# Side-chain preferences of a minibinder against Cys-tRNA(Pro)/Cys-tRNA(Cys) deacylase

The surface that this minibinder covers on Cys-tRNA(Pro)/Cys-tRNA(Cys) deacylase combines strand, helix and loop. It presents exposed backbone groups beside nonpolar methionine, leucine, proline and valine side chains, with charged residues nearby. The 64-residue binder meets it with two helices, the second supplying most of the contacts.

Target sequence: MTPAINLAKKKKTPHKVHQYKHDPNNQNFGLEAVEALGQDPNCVFKTLLFCLDGQDKNLAVAVIPVNEKLNLKLAAKAAKGKKAEMADPNIAQKTTGYIVGGISPLGQKKALPTFIHSSALTLETMCVSAGKRGLEIELAPNDLATLCRAQFVDLCLSAE

Starting binder sequence: SRALRRYLRWLRRFVRYFFREHGRYLIPGHPRYDELVEQFQAVVAYAYEQFLVELEQELEDAAQ

Modelled complex:
């Protein structure tokens, strides 16, 4: 039981928990989850941390589809910063209380500004990590946003 | 490039930290060996993906 799952249960949010055995040699965590769950890649999201304005500890959270890349200019705009950079993994782990590869937007040790890519608004449900690799939580996008106080915003450029 | 310097600096610090904290267990056959190797590989892979994101942005900025 992880902090993310405990939060969803505590708030009585409708959700499903999925578990799969991860391959230690597979370094593409998001695509591994998609394949193991047999779900549409557009419905499986990864959780990334970024920092603002050159300040390593000024963190925010981006939740984007596993098959997309975070656009750092859009991330800065969303967080009302001038510049965004990917967060130092050690600072991200210490601040959120999660280990990379399994960071959840739910139940983080410190409340951070959180942004969900706008494509989530077209989905009935979406999957995010539940706090460790091989553990996913599925819930409605608006419920996720409520639980982590997130905003929906463009974080990725449209793919052709 | 700035993205590469950030990644390499971080990598050096992480390797030093990881072996200082866990080096006594990084012996094949130790009960924690497989777990610790997996943790090391996962963190490095995550940081490498972050480096690629930053590198792509740096190249886009230079093209403008």
């Amino acid at each position: 039981m992880t902090p993310a799952i405990n939060l969803a249960k505590k708030k009585k949010t409708p959700h499903k928990v999925h578990q799969y055995k991860h391959d230690p040699n597979n370094q593409n965590f998001g695509l591994e989850a998609v394949e193991a769950l047999g779900q549409d890649p557009n419905c499986v999201f990864k959780t990334l941390l970024f920092c603002l304005d050159g300040q390593d500890k000024n963190l925010a959270v981006a939740v984007i589809p596993v098959n997309e890349k975070l656009n750092l200019k859009l991330a800065a705009k969303a967080a009302k910063g001038k510049k965004a950079e990917m967060a130092d993994p050690n600072i991200a782990q210490k601040t959120t209380g999660y280990i990379v590869g399994g960071i959840s937007p739910l139940g983080q040790k410190k409340a951070l500004p959180t942004f969900i890519h706008s494509s989530a608004l077209t989905l009935e449900t979406m999957c995010v990590s539940a706090g460790k690799r091989g553990l996913e939580i599925e819930l409605a996008p608006n419920d996720l946003a409520t639980l982590c106080r997130a905003q929906f915003v463009d974080l990725c450029l449209s793919a052709e | 490039s700035r993205a590469l310097r950030r990644y390499l600096r971080w990598l050096r610090r992480f390797v030093r930290y990881f072996f200082r904290e866990h080096g006594r267990y990084l012996i094949p056959g130790h009960p924690r060996y497989d777990e610790l190797v997996e943790q090391f590989q996962a963190v490095v892979a995550y940081a490498y993906e972050q480096f690629l994101v930053e590198l792509e942005q740096e190249l886009e900025d230079a093209a403008q």

All structures here are computed, so every effect on binding is a prediction and not a measurement. Each variant is built on, and compared with, the best design so far, called the reference. Mutations are always in the binder.

## 1. Lysine in place of Glu54

With lysine in place of Glu54, in the second helix, the variant is inferior by the score. The glutamate lies against target Met86 and hydrogen-bonds to its backbone. Lysine may be unable to reproduce that arrangement, but its modelled placement is too uncertain to interpret. Glu54 stays.

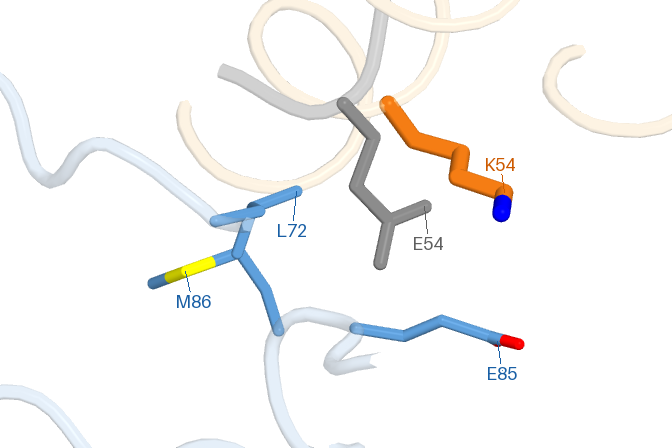
Lysine in place of Glu54 near target Leu72, Glu85 and Met86, with the old side chain gray, the new one orange and target residues blue. Only one of the repeated predictions is pictured each time, with dashes for its possible hydrogen bonds; the text follows the consensus of the predictions, so the two can differ.

## 2. Alanine in place of Arg2

Alanine in place of Arg2, in the first helix, leaves the score essentially unchanged. Arginine forms a salt bridge with target Glu85 but also sits near the positive charge of target Lys83. Alanine has no lasting contact, so attraction and repulsion may cancel as both disappear. Elsewhere, binder Arg13 gains a salt bridge with target Asp88. The mutation is not kept.

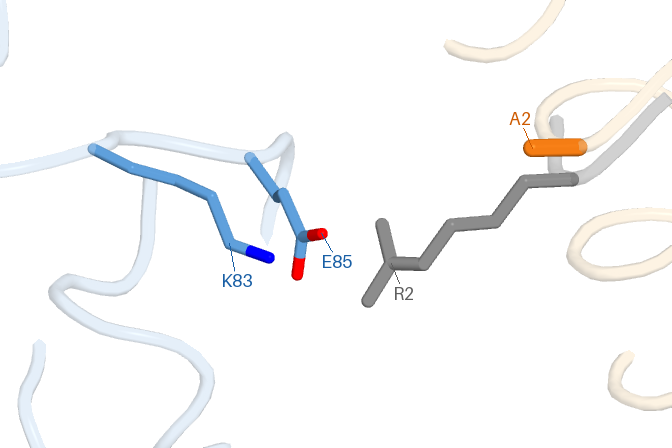
Alanine in place of Arg2, with target Lys83 and Glu85.

## 3. Phenylalanine in place of Val53

Phenylalanine in place of Val53 is inferior to the reference by the score. From the second helix, valine rests against the nonpolar side chains of target Leu72 and Met86. An aromatic ring may be too large for that space, although the model offers no reliable geometry to confirm this. Valine is retained.

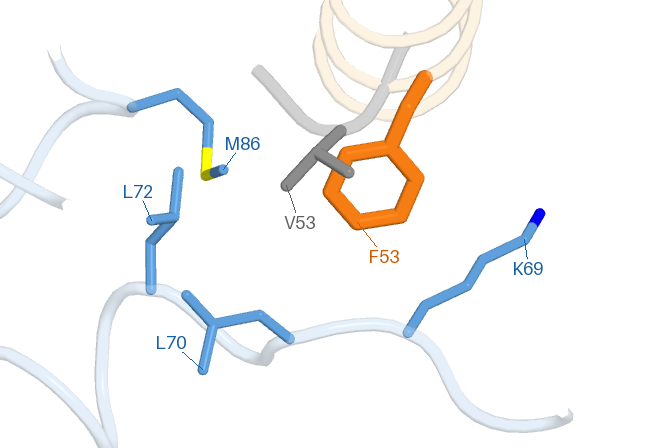
Phenylalanine in place of Val53, beside target Lys69, Leu70, Leu72 and Met86.

## 4. Histidine in place of Glu38

The variant with histidine in place of Glu38, in the second helix, scores level with the reference. Glutamate touches His22 and Pro24 in a target loop and hydrogen-bonds to the former, whereas histidine keeps only the proline contact. That hydrogen bond therefore seems to contribute little. The reference stands.

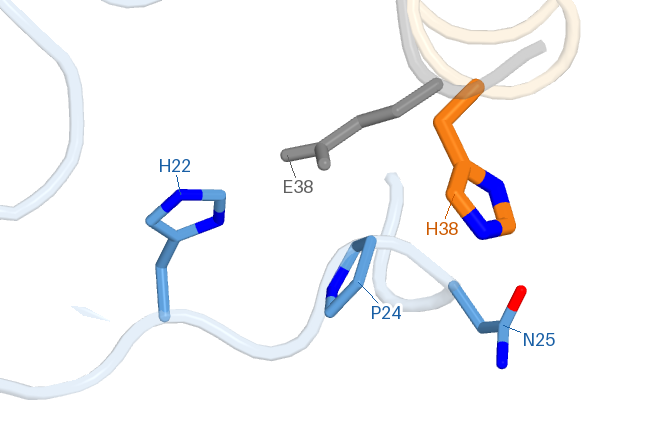
Histidine in place of Glu38, near target His22, Pro24 and Asn25.

## 5. Phenylalanine in place of Arg2

Phenylalanine in place of Arg2 makes no appreciable difference to the score. The ring only grazes target Glu85, giving up both the salt bridge there and the repulsion from target Lys83. Binder Gln57 also loses its hydrogen bond to the backbone of target Leu72. Position 2 appears tolerant of very different side chains, and arginine remains.

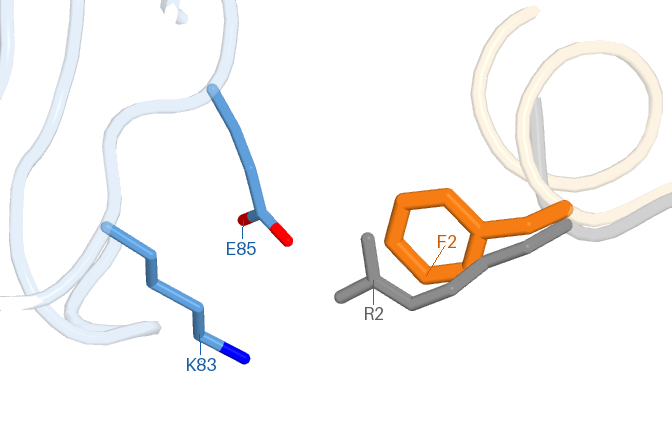
Phenylalanine in place of Arg2, with target Lys83 and Glu85.

## 6. Isoleucine in place of Gln50

By the score, isoleucine in place of Gln50 is on a par with the reference. This second-helix glutamine contacts target Met86 and hydrogen-bonds to the backbone of target Ala87. Isoleucine cannot form that bond, but lies against target Met86 and Pro89. Binder Ala42 and Ala45 also reach target Phe29, and binder Glu49 pairs with target Lys46. These gains may simply offset the lost bond, and the mutation is set aside.

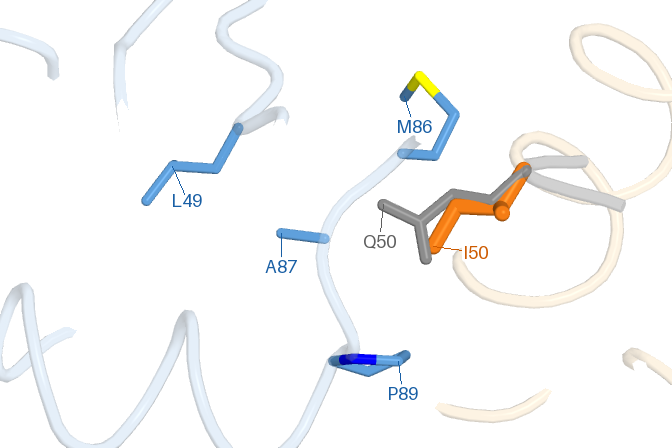
Isoleucine in place of Gln50, among target Leu49, Met86, Ala87 and Pro89.

## 7. Asparagine in place of Gln50

Asparagine in place of Gln50 is far superior by the score. Both amides touch target Met86 and hydrogen-bond to the backbone of target Ala87, so the contacts do not explain the difference. Being one methylene shorter, asparagine may make the same bond with less strain or less loss of flexibility. This variant becomes the reference.

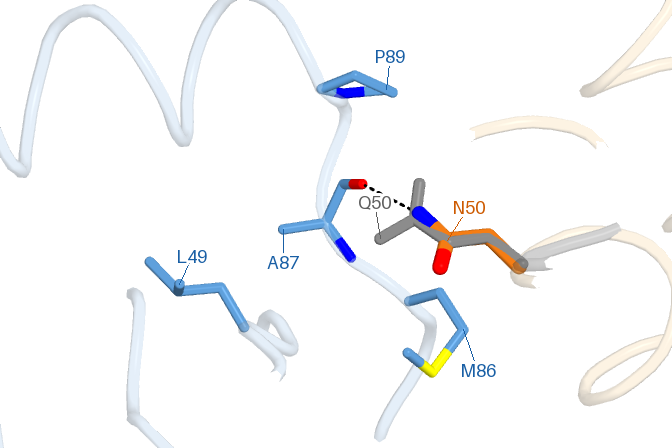
Asparagine in place of Gln50, among target Leu49, Met86, Ala87 and Pro89.

## 8. Glutamate in place of Tyr17

Glutamate in place of Tyr17 gives a variant that is superior by the score. Neither residue makes a steady contact with the target, which leaves the cause open. One possibility is that a negative charge suits the arginine-rich first helix. Glu17 is carried forward.

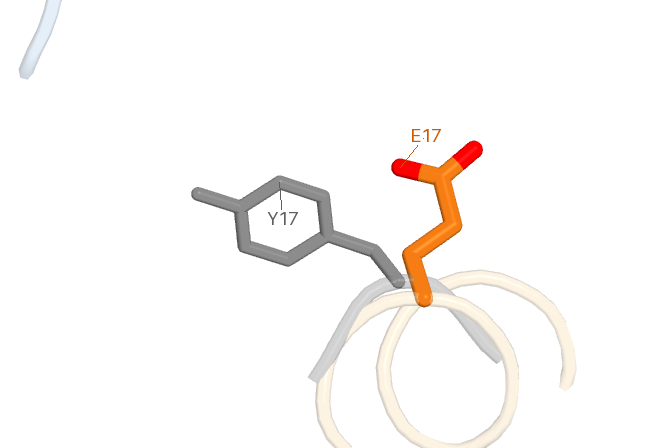
Glutamate in place of Tyr17, with no target residue close enough to be drawn.

## 9. Glutamine in place of Tyr46

With glutamine in place of Tyr46, in the second helix, the design is superior by the score. Tyrosine contacts target Pro89 and Val100, while glutamine touches only the latter. Binder Trp10 gains a hydrogen bond to target Asp88 relative to the reference, binder Phe14 meets target Asn90, and binder Val43 leaves target Val100. Removing the bulky ring may let the first helix settle closer to the target. Gln46 joins the reference.

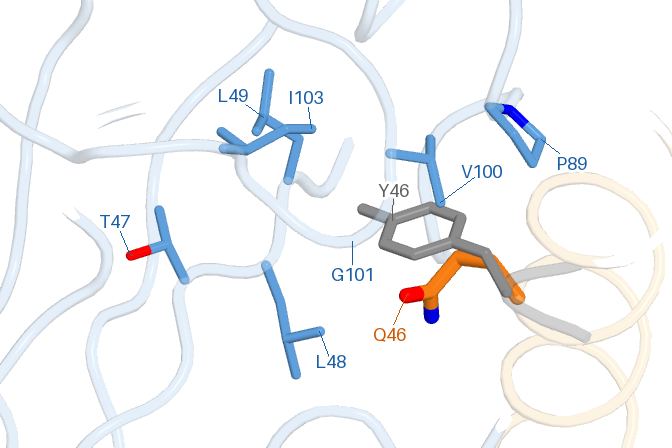
Glutamine in place of Tyr46, with target residues including Leu48, Pro89 and Val100.

## 10. Tyrosine in place of Asn50

Tyrosine in place of Asn50 is far inferior by the score. The ring contacts target Leu48, Met86 and Ala87, and the backbone hydrogen bond moves from target Ala87 to Leu49. Binder Arg13 and Glu49 gain salt bridges and binder Val53 reaches target Leu70, but binder Phe14 and Ala42 part from target Asn90 and Phe29, respectively. The large side chain probably shifts the binder into a poorer fit despite the new contacts. Asn50 stays.

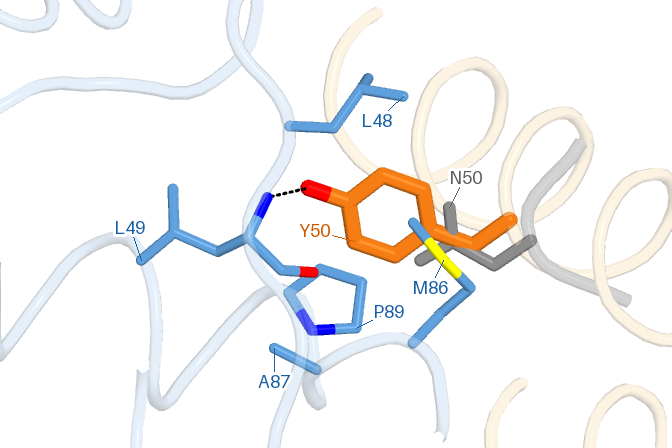
Tyrosine in place of Asn50, among target Leu48, Leu49, Met86, Ala87 and Pro89.

## 11. Isoleucine in place of Arg6 and valine in place of Glu54

Together, isoleucine in place of Arg6 and valine in place of Glu54 are far inferior by the score. The original residues, one on each helix, both hydrogen-bond to the backbone of target Met86. Their nonpolar replacements cannot: isoleucine just brushes target Glu85, and valine scarcely reaches target Leu72 and Met86. New contacts from binder Trp10 to target Met86, Ala87 and Asp88 do not compensate. The lost bonds are a likely cause, though the two effects cannot be separated. Neither mutation is kept.

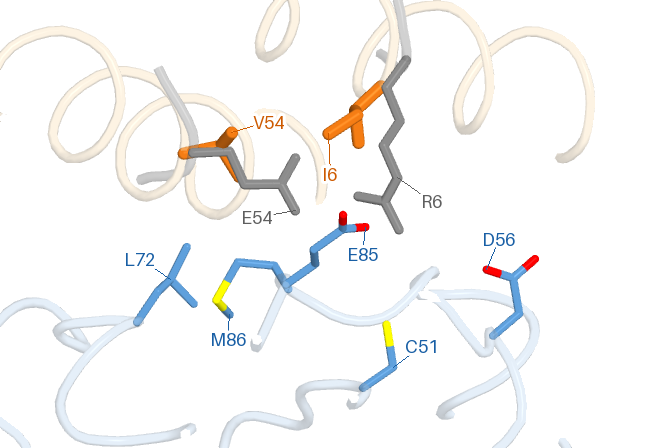
Isoleucine in place of Arg6 and valine in place of Glu54, near target Cys51, Asp56, Leu72, Glu85 and Met86.

## 12. Isoleucine in place of Trp10 and leucine in place of Ala47

The variant with isoleucine in place of Trp10 and leucine in place of Ala47 is superior by the score. In the first helix, tryptophan hydrogen-bonds to target Asp88 and covers target Pro89, whereas isoleucine simply rests on the aspartate. From the second helix, leucine now packs against the proline, which alanine hardly reaches.

Binder Arg13 gains a salt bridge with target Asp88, and binder Gln39 meets target Ile99. Target Asn90 trades its contact with binder Phe14 for a hydrogen bond with binder Glu17. A smaller residue on one helix may complement a larger one on the other, but neither can be credited alone. Both are carried forward.

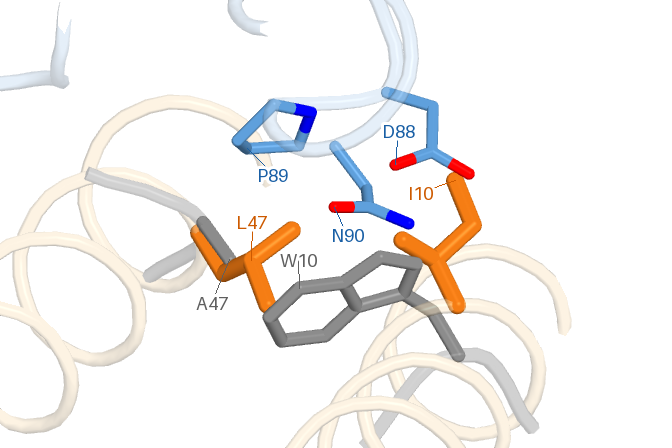
Isoleucine in place of Trp10 and leucine in place of Ala47, with target Asp88, Pro89 and Asn90.

## 13. Asparagine in place of Arg20 and glutamine in place of Val53

Combining asparagine in place of Arg20 with glutamine in place of Val53 proves inferior by the score. Position 20, in the first helix, has no stable target contact in either form. At position 53, glutamine exchanges nonpolar contact with target Leu72 and Met86 for a hydrogen bond to the backbone of target Leu70. Binder Arg2 also gains a salt bridge with target Glu85. The lost packing is the likelier cause, though it is not isolated, and both mutations are dropped.

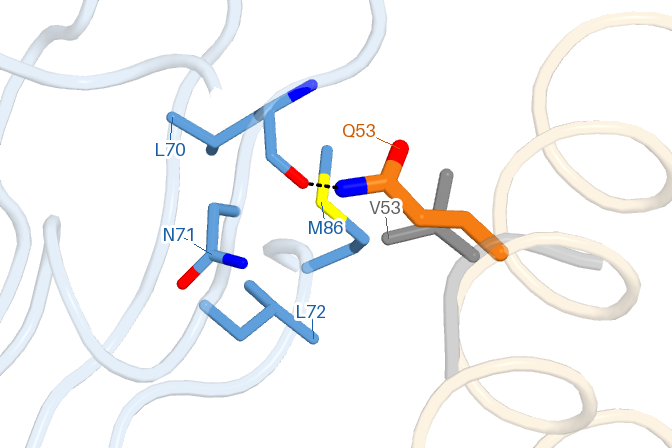
Glutamine in place of Val53, beside target Leu70, Asn71, Leu72 and Met86.

## 14. Tyrosine in place of both Glu38 and Asn50

With tyrosine in place of both Glu38 and Asn50, the design is far inferior by the score. Binder Tyr38 still touches target His22 and Pro24, but its hydrogen bond goes to target Arg133, against which it also lies. Binder Tyr50 contacts target Leu48 and Met86 without the bond to target Ala87. Since Tyr50 alone is far inferior in variant 10, it probably accounts for much of this result. The reference is unchanged.

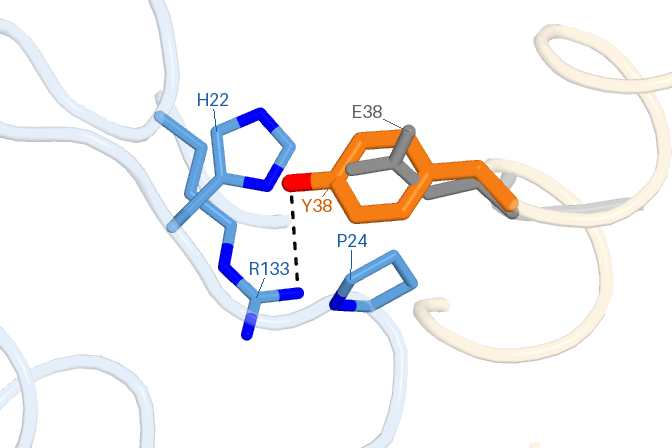
Tyrosine in place of Glu38, with target His22, Pro24 and Arg133.

## 15. Asparagine in place of Glu54

Asparagine in place of Glu54 is comparable to the reference by the score. It preserves both the packing and the backbone hydrogen bond at target Met86, and also touches target Glu85. That glutamate gains a salt bridge with binder Arg2 and loses packing with binder Arg6, while binder Gln57 meets target Leu72. Set beside the lysine and valine variants, this suggests that the hydrogen bond matters more than a negative charge. Glu54 is retained.

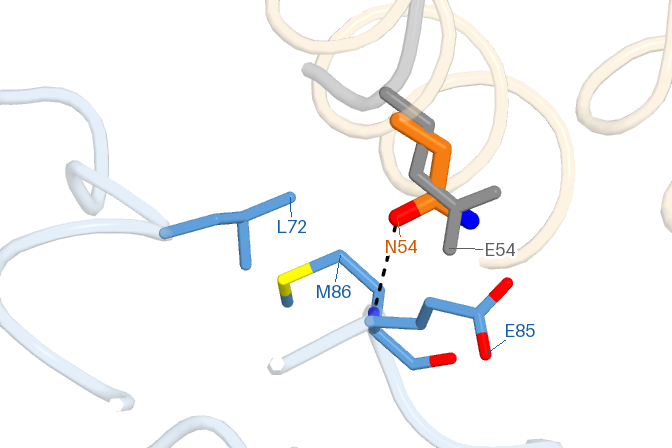
Asparagine in place of Glu54, near target Leu72, Glu85 and Met86.

## 16. Glutamate in place of both Asp61 and Ala62

The score holds steady with glutamate in place of both Asp61 and Ala62, at the end of the second helix. The aspartate's salt bridge with target Lys73 gives way to a glancing contact, and position 62 makes no steady contact either way. Binder Arg2 also moves clear of target Lys83. The salt bridge may be worth little, as is common for exposed ion pairs. Neither mutation is adopted.

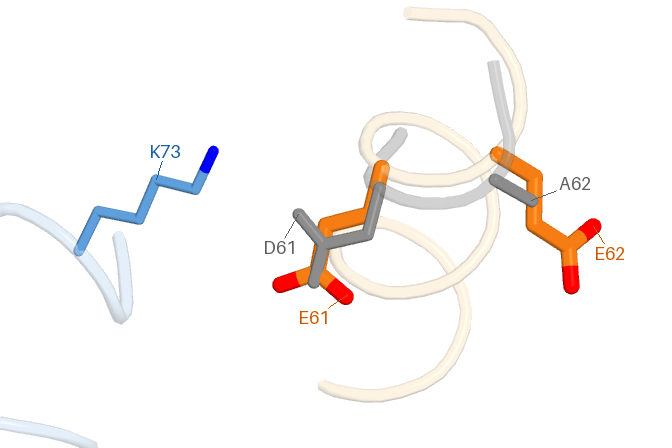
Glutamate in place of both Asp61 and Ala62, with target Lys73.

## The resulting design and the target's preferences

The best design overall is variant 12, which carries Ile10, Glu17, Gln46, Leu47 and Asn50. It is far superior to the start by the score, and its interface is predicted with confidence.

Final binder sequence: SRALRRYLRILRRFVREFFREHGRYLIPGHPRYDELVEQFQAVVAQLYENFLVELEQELEDAAQ

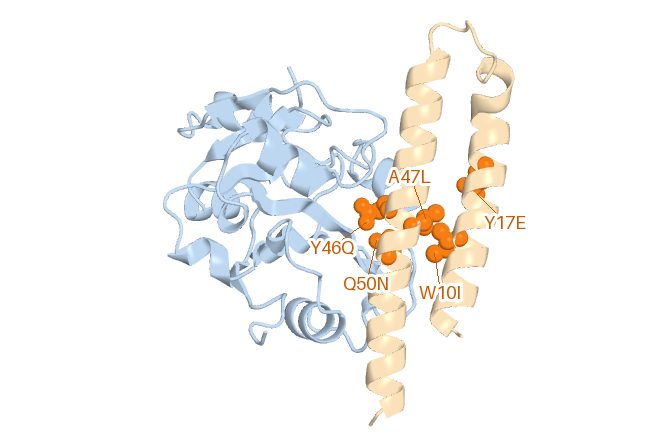
The whole final complex, with the target pale blue, the binder pale orange and side chains that differ from the start as orange spheres.

The predictions favor a binder that hydrogen-bonds to the target backbone at Met86 and Ala87. Asparagine is the preferred residue among those tried at binder position 50, supported by glutamate or asparagine at 54 and probably arginine at 6. Aliphatic side chains suit the neighbouring surface: binder Val53 against target Leu72 and Met86, and binder Leu47, tested together with Ile10, against target Pro89. Glutamine at binder position 46 and glutamate at 17 are each favored over tyrosine.

Binder positions 2, 38, 61 and 62 appear more forgiving. The predictions disfavor tyrosine at 50, phenylalanine and probably glutamine at 53, lysine at 54, and the joint replacement of residues 6 and 54 with side chains that cannot hydrogen-bond to the target backbone.